# Tuning a nanobody against YtoQ, side chain by side chain

The starting design is a 121-residue nanobody that sits against a mostly helical face of YtoQ, an uncharacterized protein from Bacillus subtilis. All the structures and binding effects described here are computed predictions, and none has been measured.

Target sequence: MEFIVYLAGEIHSNWREEIKEKTKSLKLPITFVGPMENHDRSDNIGEEIMGVQPNAVLKDDKASDINNFRTAVLMNKADFVIALFGEKYKQWNTAMDASYAIAKGKPLIIIRPESLHHPLKELSNKANITVETVNQAIKALSYLFETE

Starting nanobody: EVKLVESGGGLVQPGGSLRLSCAASGRIFRILGMGWYRQTPGKQRDLVAGIFLLGITMYGDSVKGRFTISRDNTKNTVYLQMNSLKPEDTAVYYCAAQIEFSDTYATREYWGQGTQVTVSS

This is the structural model for those sequences.
């Protein structure tokens, strides 16, 4: 049986590709879901589906509606969540997604640099696992499917 | 329609204190996160403090230990207690909220109009 894992976090680095590649090489039965990583796609999806909007505010509103629908479906389907926090960019959306996972009783792995230990202490205390690197998260995923 | 109203900004001397408030009103099932960003001219907005589900809080490095965020769920209001204020805290402070309209994670982000905080002797 395949597990669905939501990847919450920044979209400006290759961390999602790294985790997907390494879990594939380990043959773990995981499908990853997450936000639309193509910025142009996510910004323009409202106009593509609903037509050209009269101003930038309404364009952003329609894109937001569609992206929020996508997130609601994918997050609620996920068996657990991995949330990555970057050193320089503390993302509001990542904290919200992680907090929602906790509130819904979804198991949560936090990946954050050591420098964010204090700012994320309360969140880490409520998460199931906090690690500092993608490789550490992958080790936890490998152990999850260890049958012996 | 959801509206965020900030209050409490103003002029204060270095070392002083201010308390900001932000009240959310309108059609709200649940507030997933609410807090404060600040912006100085020519720069991007920086997270100051946020409070999320289960009372989980997050603070920017430059305000840790000096600022405290709190929430009154009965009034859908968040407060930012700002102590030991420094000239570098001078900025426009924006309230932000991620508001859920049903128990399906159907959310939208809202921003207040901003309130000026000026720390100067």

Numbering runs sequentially along each chain and follows no antibody scheme.

The nanobody's Y37, L47 and F52 gather around target W92, while its L32, F52 and Q98 meet target M96. In the CDR2 loop, L53, L54 and I56 lie along the target helix from S99 to A103. The CDR3 loop sets Y105 between target helices and forms salt bridges from D103 to target K104 and from R108 to target D65.

Each mutant is built on the best design so far, called the template, and compared with it.

## 1. Q98E

Binder Q98, in CDR3, rests against target M96. With glutamate in its place, the mutant ranks far worse. The model cannot place it reliably, so there are no new contacts to read. A negative charge beside a nonpolar patch may be costly, at least in this sequence background.

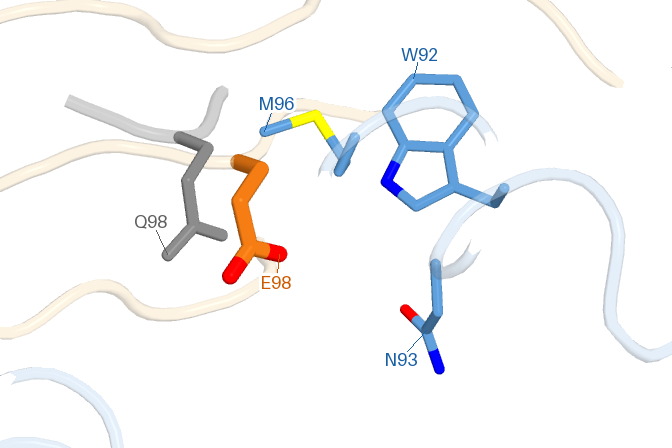
Q98E near target W92, N93 and M96, with the old side chain in gray, the new one in orange and target residues in blue. The close-ups each come from a single predicted structure, whose polar contacts are dashed; the text counts only contacts that most of the models share.

## 2. Y105L

Binder Y105 touches target T71, A72, M75 and Y100, and hydrogen-bonds to target D97. Substituting leucine is predicted to be harmful. Of those partners, L105 keeps only A72. Leucine is shorter and has no hydroxyl, so it probably cannot span the gap between the helices as tyrosine does.

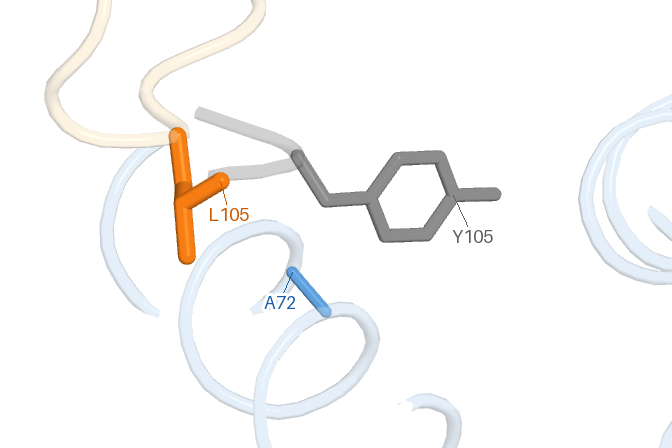
Y105L beside target A72, with the old binder laid onto the new pose.

## 3. T57L and A96Y

Binder T57 hydrogen-bonds to target E122, while binder A96 only grazes target W92. Changing them to leucine and tyrosine gives a mutant that ranks slightly better and becomes the template.

Y96 now lies against target W92, whereas L57 gives up the hydrogen bonds and merely brushes target P119 and E122. The added aromatic contact is a plausible source of the gain, though the two substitutions are not separated here.

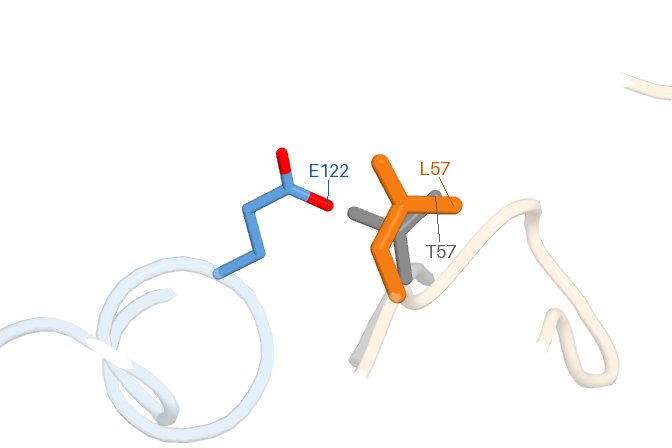
T57L next to target E122.

## 4. Y105N

In the new template, binder Y105 contacts target T71 and Y100 and still bonds to target D97. Asparagine here makes the nanobody less likely to bind, by the model. N105 hardly reaches target A72 and N76, and the bond to D97 is gone. Polarity alone seems a poor replacement for a long aromatic side chain.

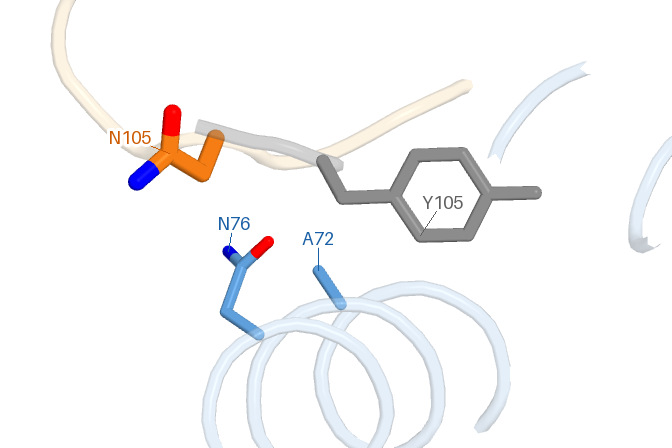
Y105N with target A72 and N76, the old binder superimposed on the new pose.

## 5. M58L and Y96T

Binder M58, which lies against target Q91 and A95, becomes leucine, and binder Y96, against target W92, becomes threonine. The pair ranks worse.

L58 contacts target Y89 instead. T96 still touches target W92, but the framework residues Y37 and L47 no longer do. A looser enclosure of the tryptophan may explain the drop, and either substitution could be responsible.

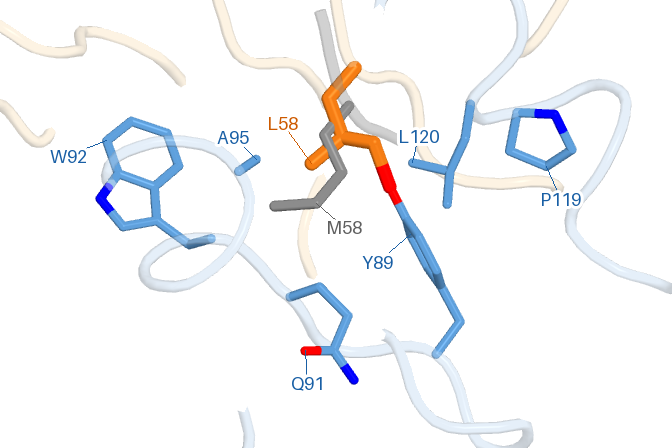
M58L among target Y89, Q91, W92, A95, P119 and L120.

## 6. I56M and L57Y

Binder I56 nestles against target S99, L123 and K126, and its neighbor L57 skims target P119 and E122. Replacing them with methionine and tyrosine is predicted to be harmful.

M56 keeps target L123 but shifts toward A95 and L120, while Y57 finds little to touch. Binder F52 also loses target M96, and binder L53 loses target Y100. New backbone hydrogen bonds from CDR2 apparently do not make up for the altered fit.

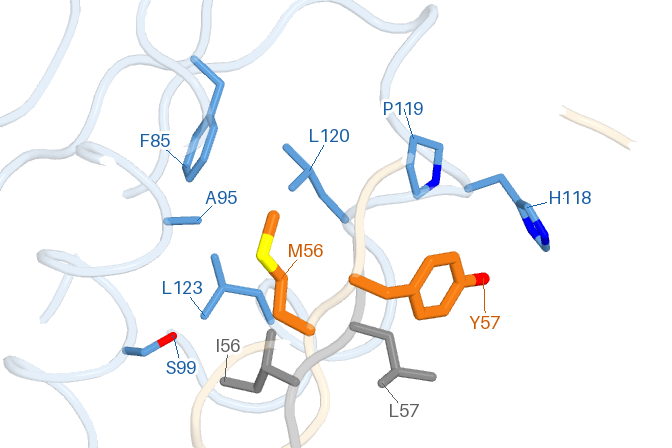
I56M and L57Y with nearby target residues, including A95, S99, H118, P119, L120 and L123.

## 7. Q98V and Y105V

Binder Q98 touches target M96 and, in this template, hydrogen-bonds to target W92. Binder Y105 reaches target T71, D97 and Y100. With valine at both positions, the mutant ranks worse.

V98 retains target M96, and V105 settles against target F69 and A72. Valine's side chain offers nonpolar contact but cannot hydrogen-bond, so the lost bonds to W92 and D97 are a likely cost.

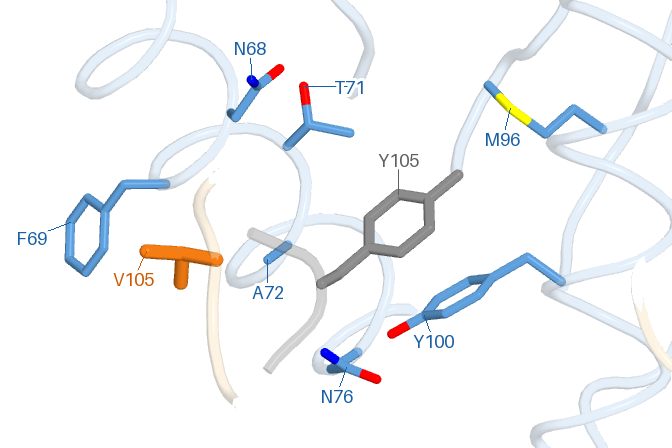
Y105V amid target residues including F69, T71, A72 and Y100.

## 8. Q98M and T107S

Methionine replaces binder Q98 beside target W92 and M96, and serine replaces binder T107, whose backbone bonds to target N68. By the model, this mutant is far less likely to bind. No dependable arrangement of the complex emerges, so contacts cannot explain the result or divide it between the substitutions.

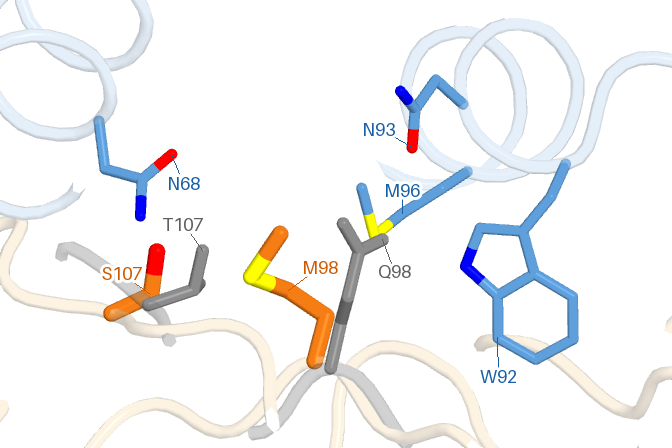
Q98M and T107S with target N68, W92, N93 and M96.

## 9. L57T and Q98E

Binder L57, at the fringe of target P119 and E122, returns to threonine, and binder Q98, against target W92 and M96, becomes glutamate. The combination is predicted to be harmless: it ranks about the same, and the template stays.

E98 keeps target M96 but lacks the bond to W92, and T57 does not regain its bonds to target E122. This sequence differs from mutant 1 only by Y96, which suggests that the tyrosine helps the interface tolerate glutamate. A substitution's effect can depend heavily on its neighbors.

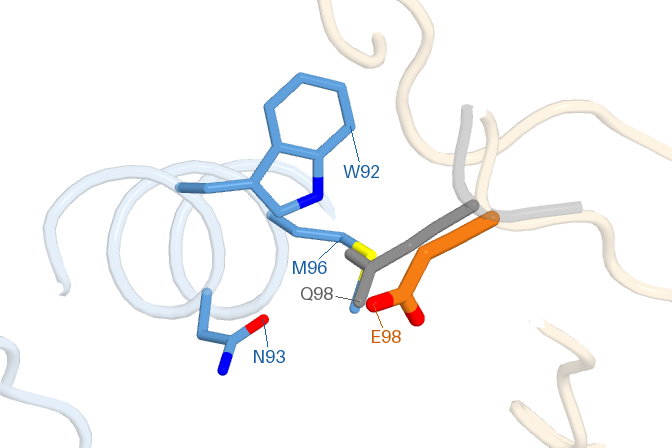
Q98E alongside target W92, N93 and M96.

## 10. A106L

Binder A106, in CDR3, makes only glancing contact with target N68. The leucine mutant ranks better and is carried forward as the template.

L106 reaches target N68, F69 and A72, and the adjacent Y105 gains a hydrogen bond to the backbone of target M96. As the only substitution, A106L earns the credit. Its larger nonpolar side chain probably covers helix surface that alanine leaves open.

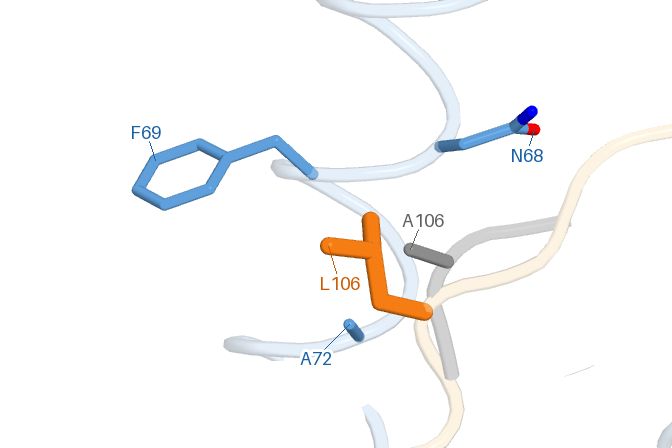
A106L beside target N68, F69 and A72.

## 11. I56F and L57T

Phenylalanine replaces binder I56 at target S99, L123 and K126, while threonine replaces binder L57 near target P119 and E122. Together they are predicted to be very harmful.

F56 contacts target A95 and L120 instead, and T57 scarcely meets target E122. Binder L53 loses target S99 and Y100, and binder L54 loses target A103. As with methionine, a different shape at position 56 may unseat CDR2, although neither substitution is tested alone.

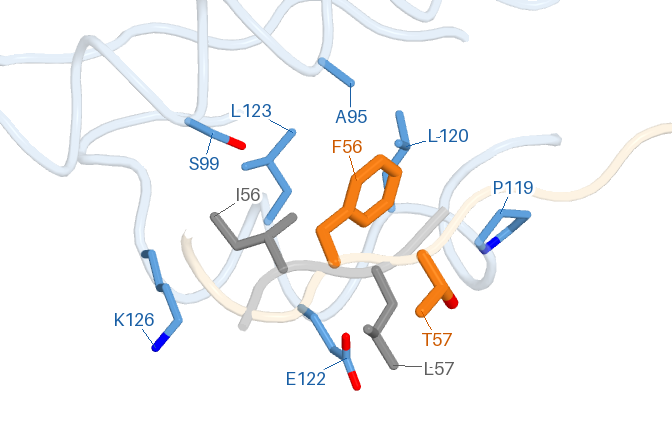
I56F and L57T with target residues including A95, S99, L120, E122, L123 and K126.

## 12. R30I

Binder R30, in CDR1, only brushes target Y100, and in earlier templates it sits near the like-charged target K104. Swapping it for isoleucine ranks far worse.

I30 has no lasting contact with the target. Elsewhere, binder D103 loses its salt bridge to target K104 and binder T104 its bond to target N76, while the framework picks up target Y89 and K90. This suggests that the whole nanobody shifts, though the arginine's own contacts do not explain why.

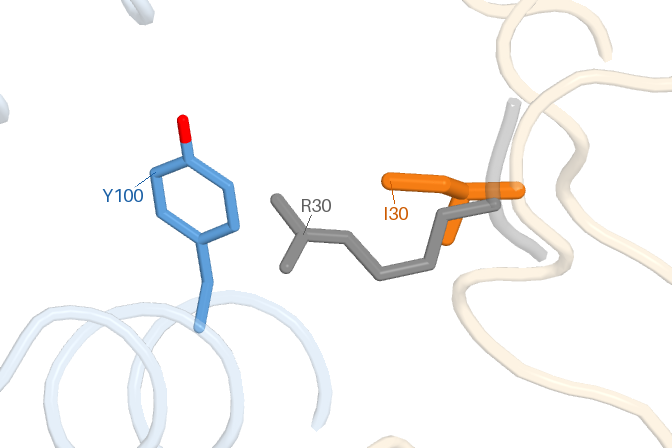
R30I near target Y100.

## 13. F52V and L106W

Binder F52 covers target W92, A95 and M96, and binder L106 covers target N68, F69 and A72. Shrinking the first to valine and enlarging the second to tryptophan leaves the nanobody far less likely to bind, by the model.

V52 loses target A95, W106 keeps only target N68, and binder Y37 and L47 come away from target W92. Valine may be too small for its site, tryptophan too large, or both.

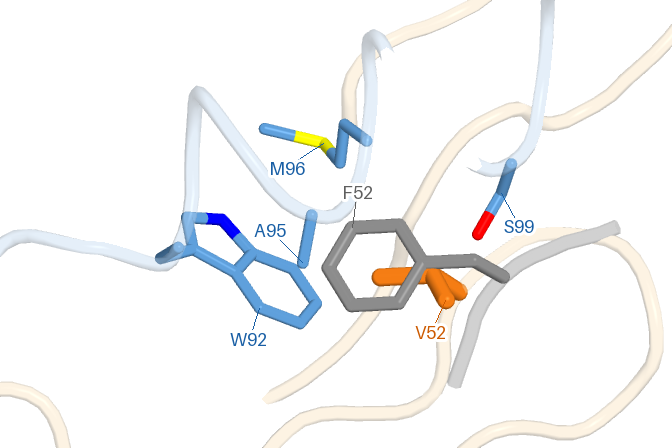
F52V facing target W92, A95, M96 and S99.

## 14. G33M and E109Y

Binder G33 lies just within reach of target W92, as binder E109 does of target S64. With methionine and tyrosine at these positions, the mutant ranks far worse. The model finds no convincing placement, leaving the cause uncertain. One possibility is that methionine crowds the space glycine leaves beside the target tryptophan.

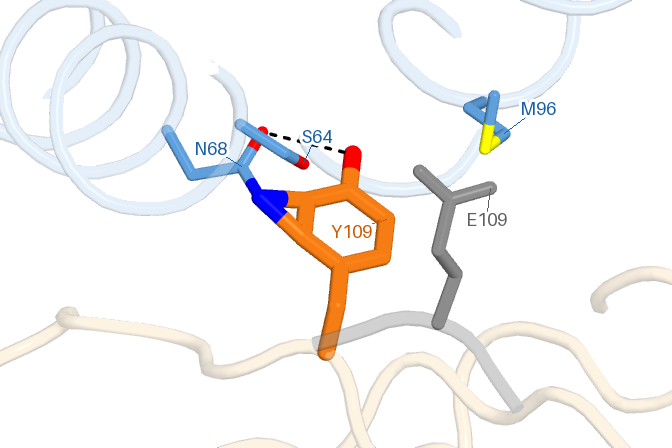
E109Y with target S64, N68 and M96.

## 15. F52L and M58Y

Binder F52, against target W92, A95 and M96, becomes leucine. Binder M58, against target F85, Q91 and A95, becomes tyrosine. The predicted effect is strongly harmful.

L52 keeps the old partners and adds target S99, but Y58 trades its site for target W92. Binder L32, L54 and I56 lose target M96, A103 and S99, respectively. A rigid ring in place of flexible methionine may disturb the surrounding fit, though losing the ring at position 52 could matter too.

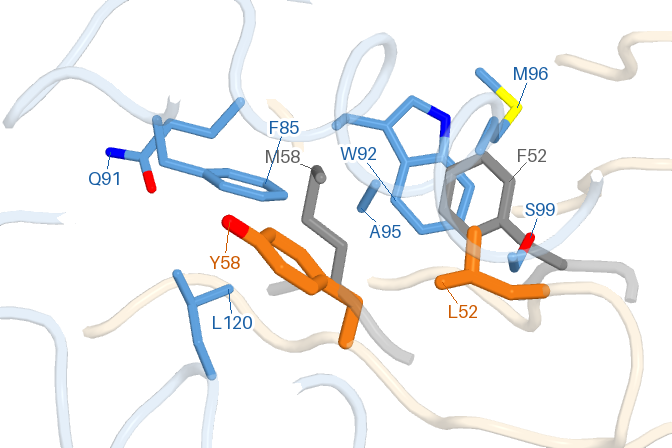
F52L and M58Y among target residues including F85, Q91, W92, A95, M96 and S99.

## 16. L57T and T104N

Binder L57 lightly touches target P119 and E122, and binder T104 bonds through its backbone to target N76. With threonine and asparagine in their places, the mutant ranks slightly better and becomes the template.

N104 preserves the backbone bond, T57 recovers its hydrogen bonds to target E122, and binder L54 gains target K126. The restored bonds may help, but T57 does not form them in mutants 9 or 11, so it cannot take the credit alone.

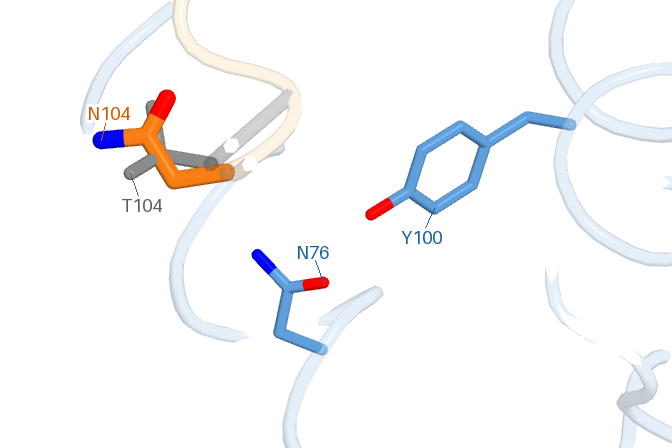
T104N near target N76 and Y100.

## What YtoQ wants from a binder

Mutant 16 is the best design overall. It carries A96Y, T104N and A106L, with position 57 back at its original threonine. It ranks far better than the start, and the model is moderately confident in its interface.

Final nanobody: EVKLVESGGGLVQPGGSLRLSCAASGRIFRILGMGWYRQTPGKQRDLVAGIFLLGITMYGDSVKGRFTISRDNTKNTVYLQMNSLKPEDTAVYYCYAQIEFSDNYLTREYWGQGTQVTVSS

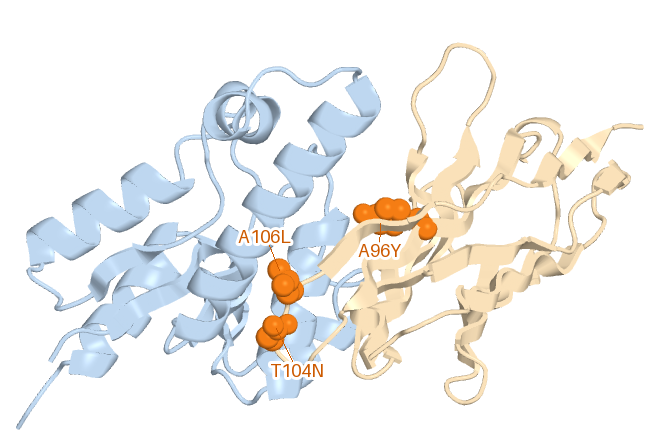
The final complex, with the target in pale blue, the binder in pale orange and side chains that differ from the start as orange spheres.

The predictions favor an aromatic and nonpolar enclosure for target W92 and M96, built from binder L32, Y37, L47, F52 and Y96, with flexible M58 alongside. Glutamine is the safest choice at binder position 98, where tolerance of glutamate depends on the background. Along the target helix from S99 to A103, the favored designs keep the branched nonpolar side chains of binder L53, L54 and I56.

In CDR3, the predictions favor tyrosine at position 105, which spans the helices and bonds to target D97, and a medium-sized nonpolar residue at position 106, near target A72. Polar contacts border this core: binder D103 and R108 pair with target K104 and D65, binder T57 bonds to target E122, and the CDR3 backbone bonds to target N68 and N76.

The model disfavors shrinking binder Y105 and replacing R30 with isoleucine, however little that arginine seems to touch. On the less direct evidence of paired substitutions, it also disfavors smaller side chains at binder position 52, reshaping 56 or 58, tryptophan at 106, and added bulk at 33 and 109.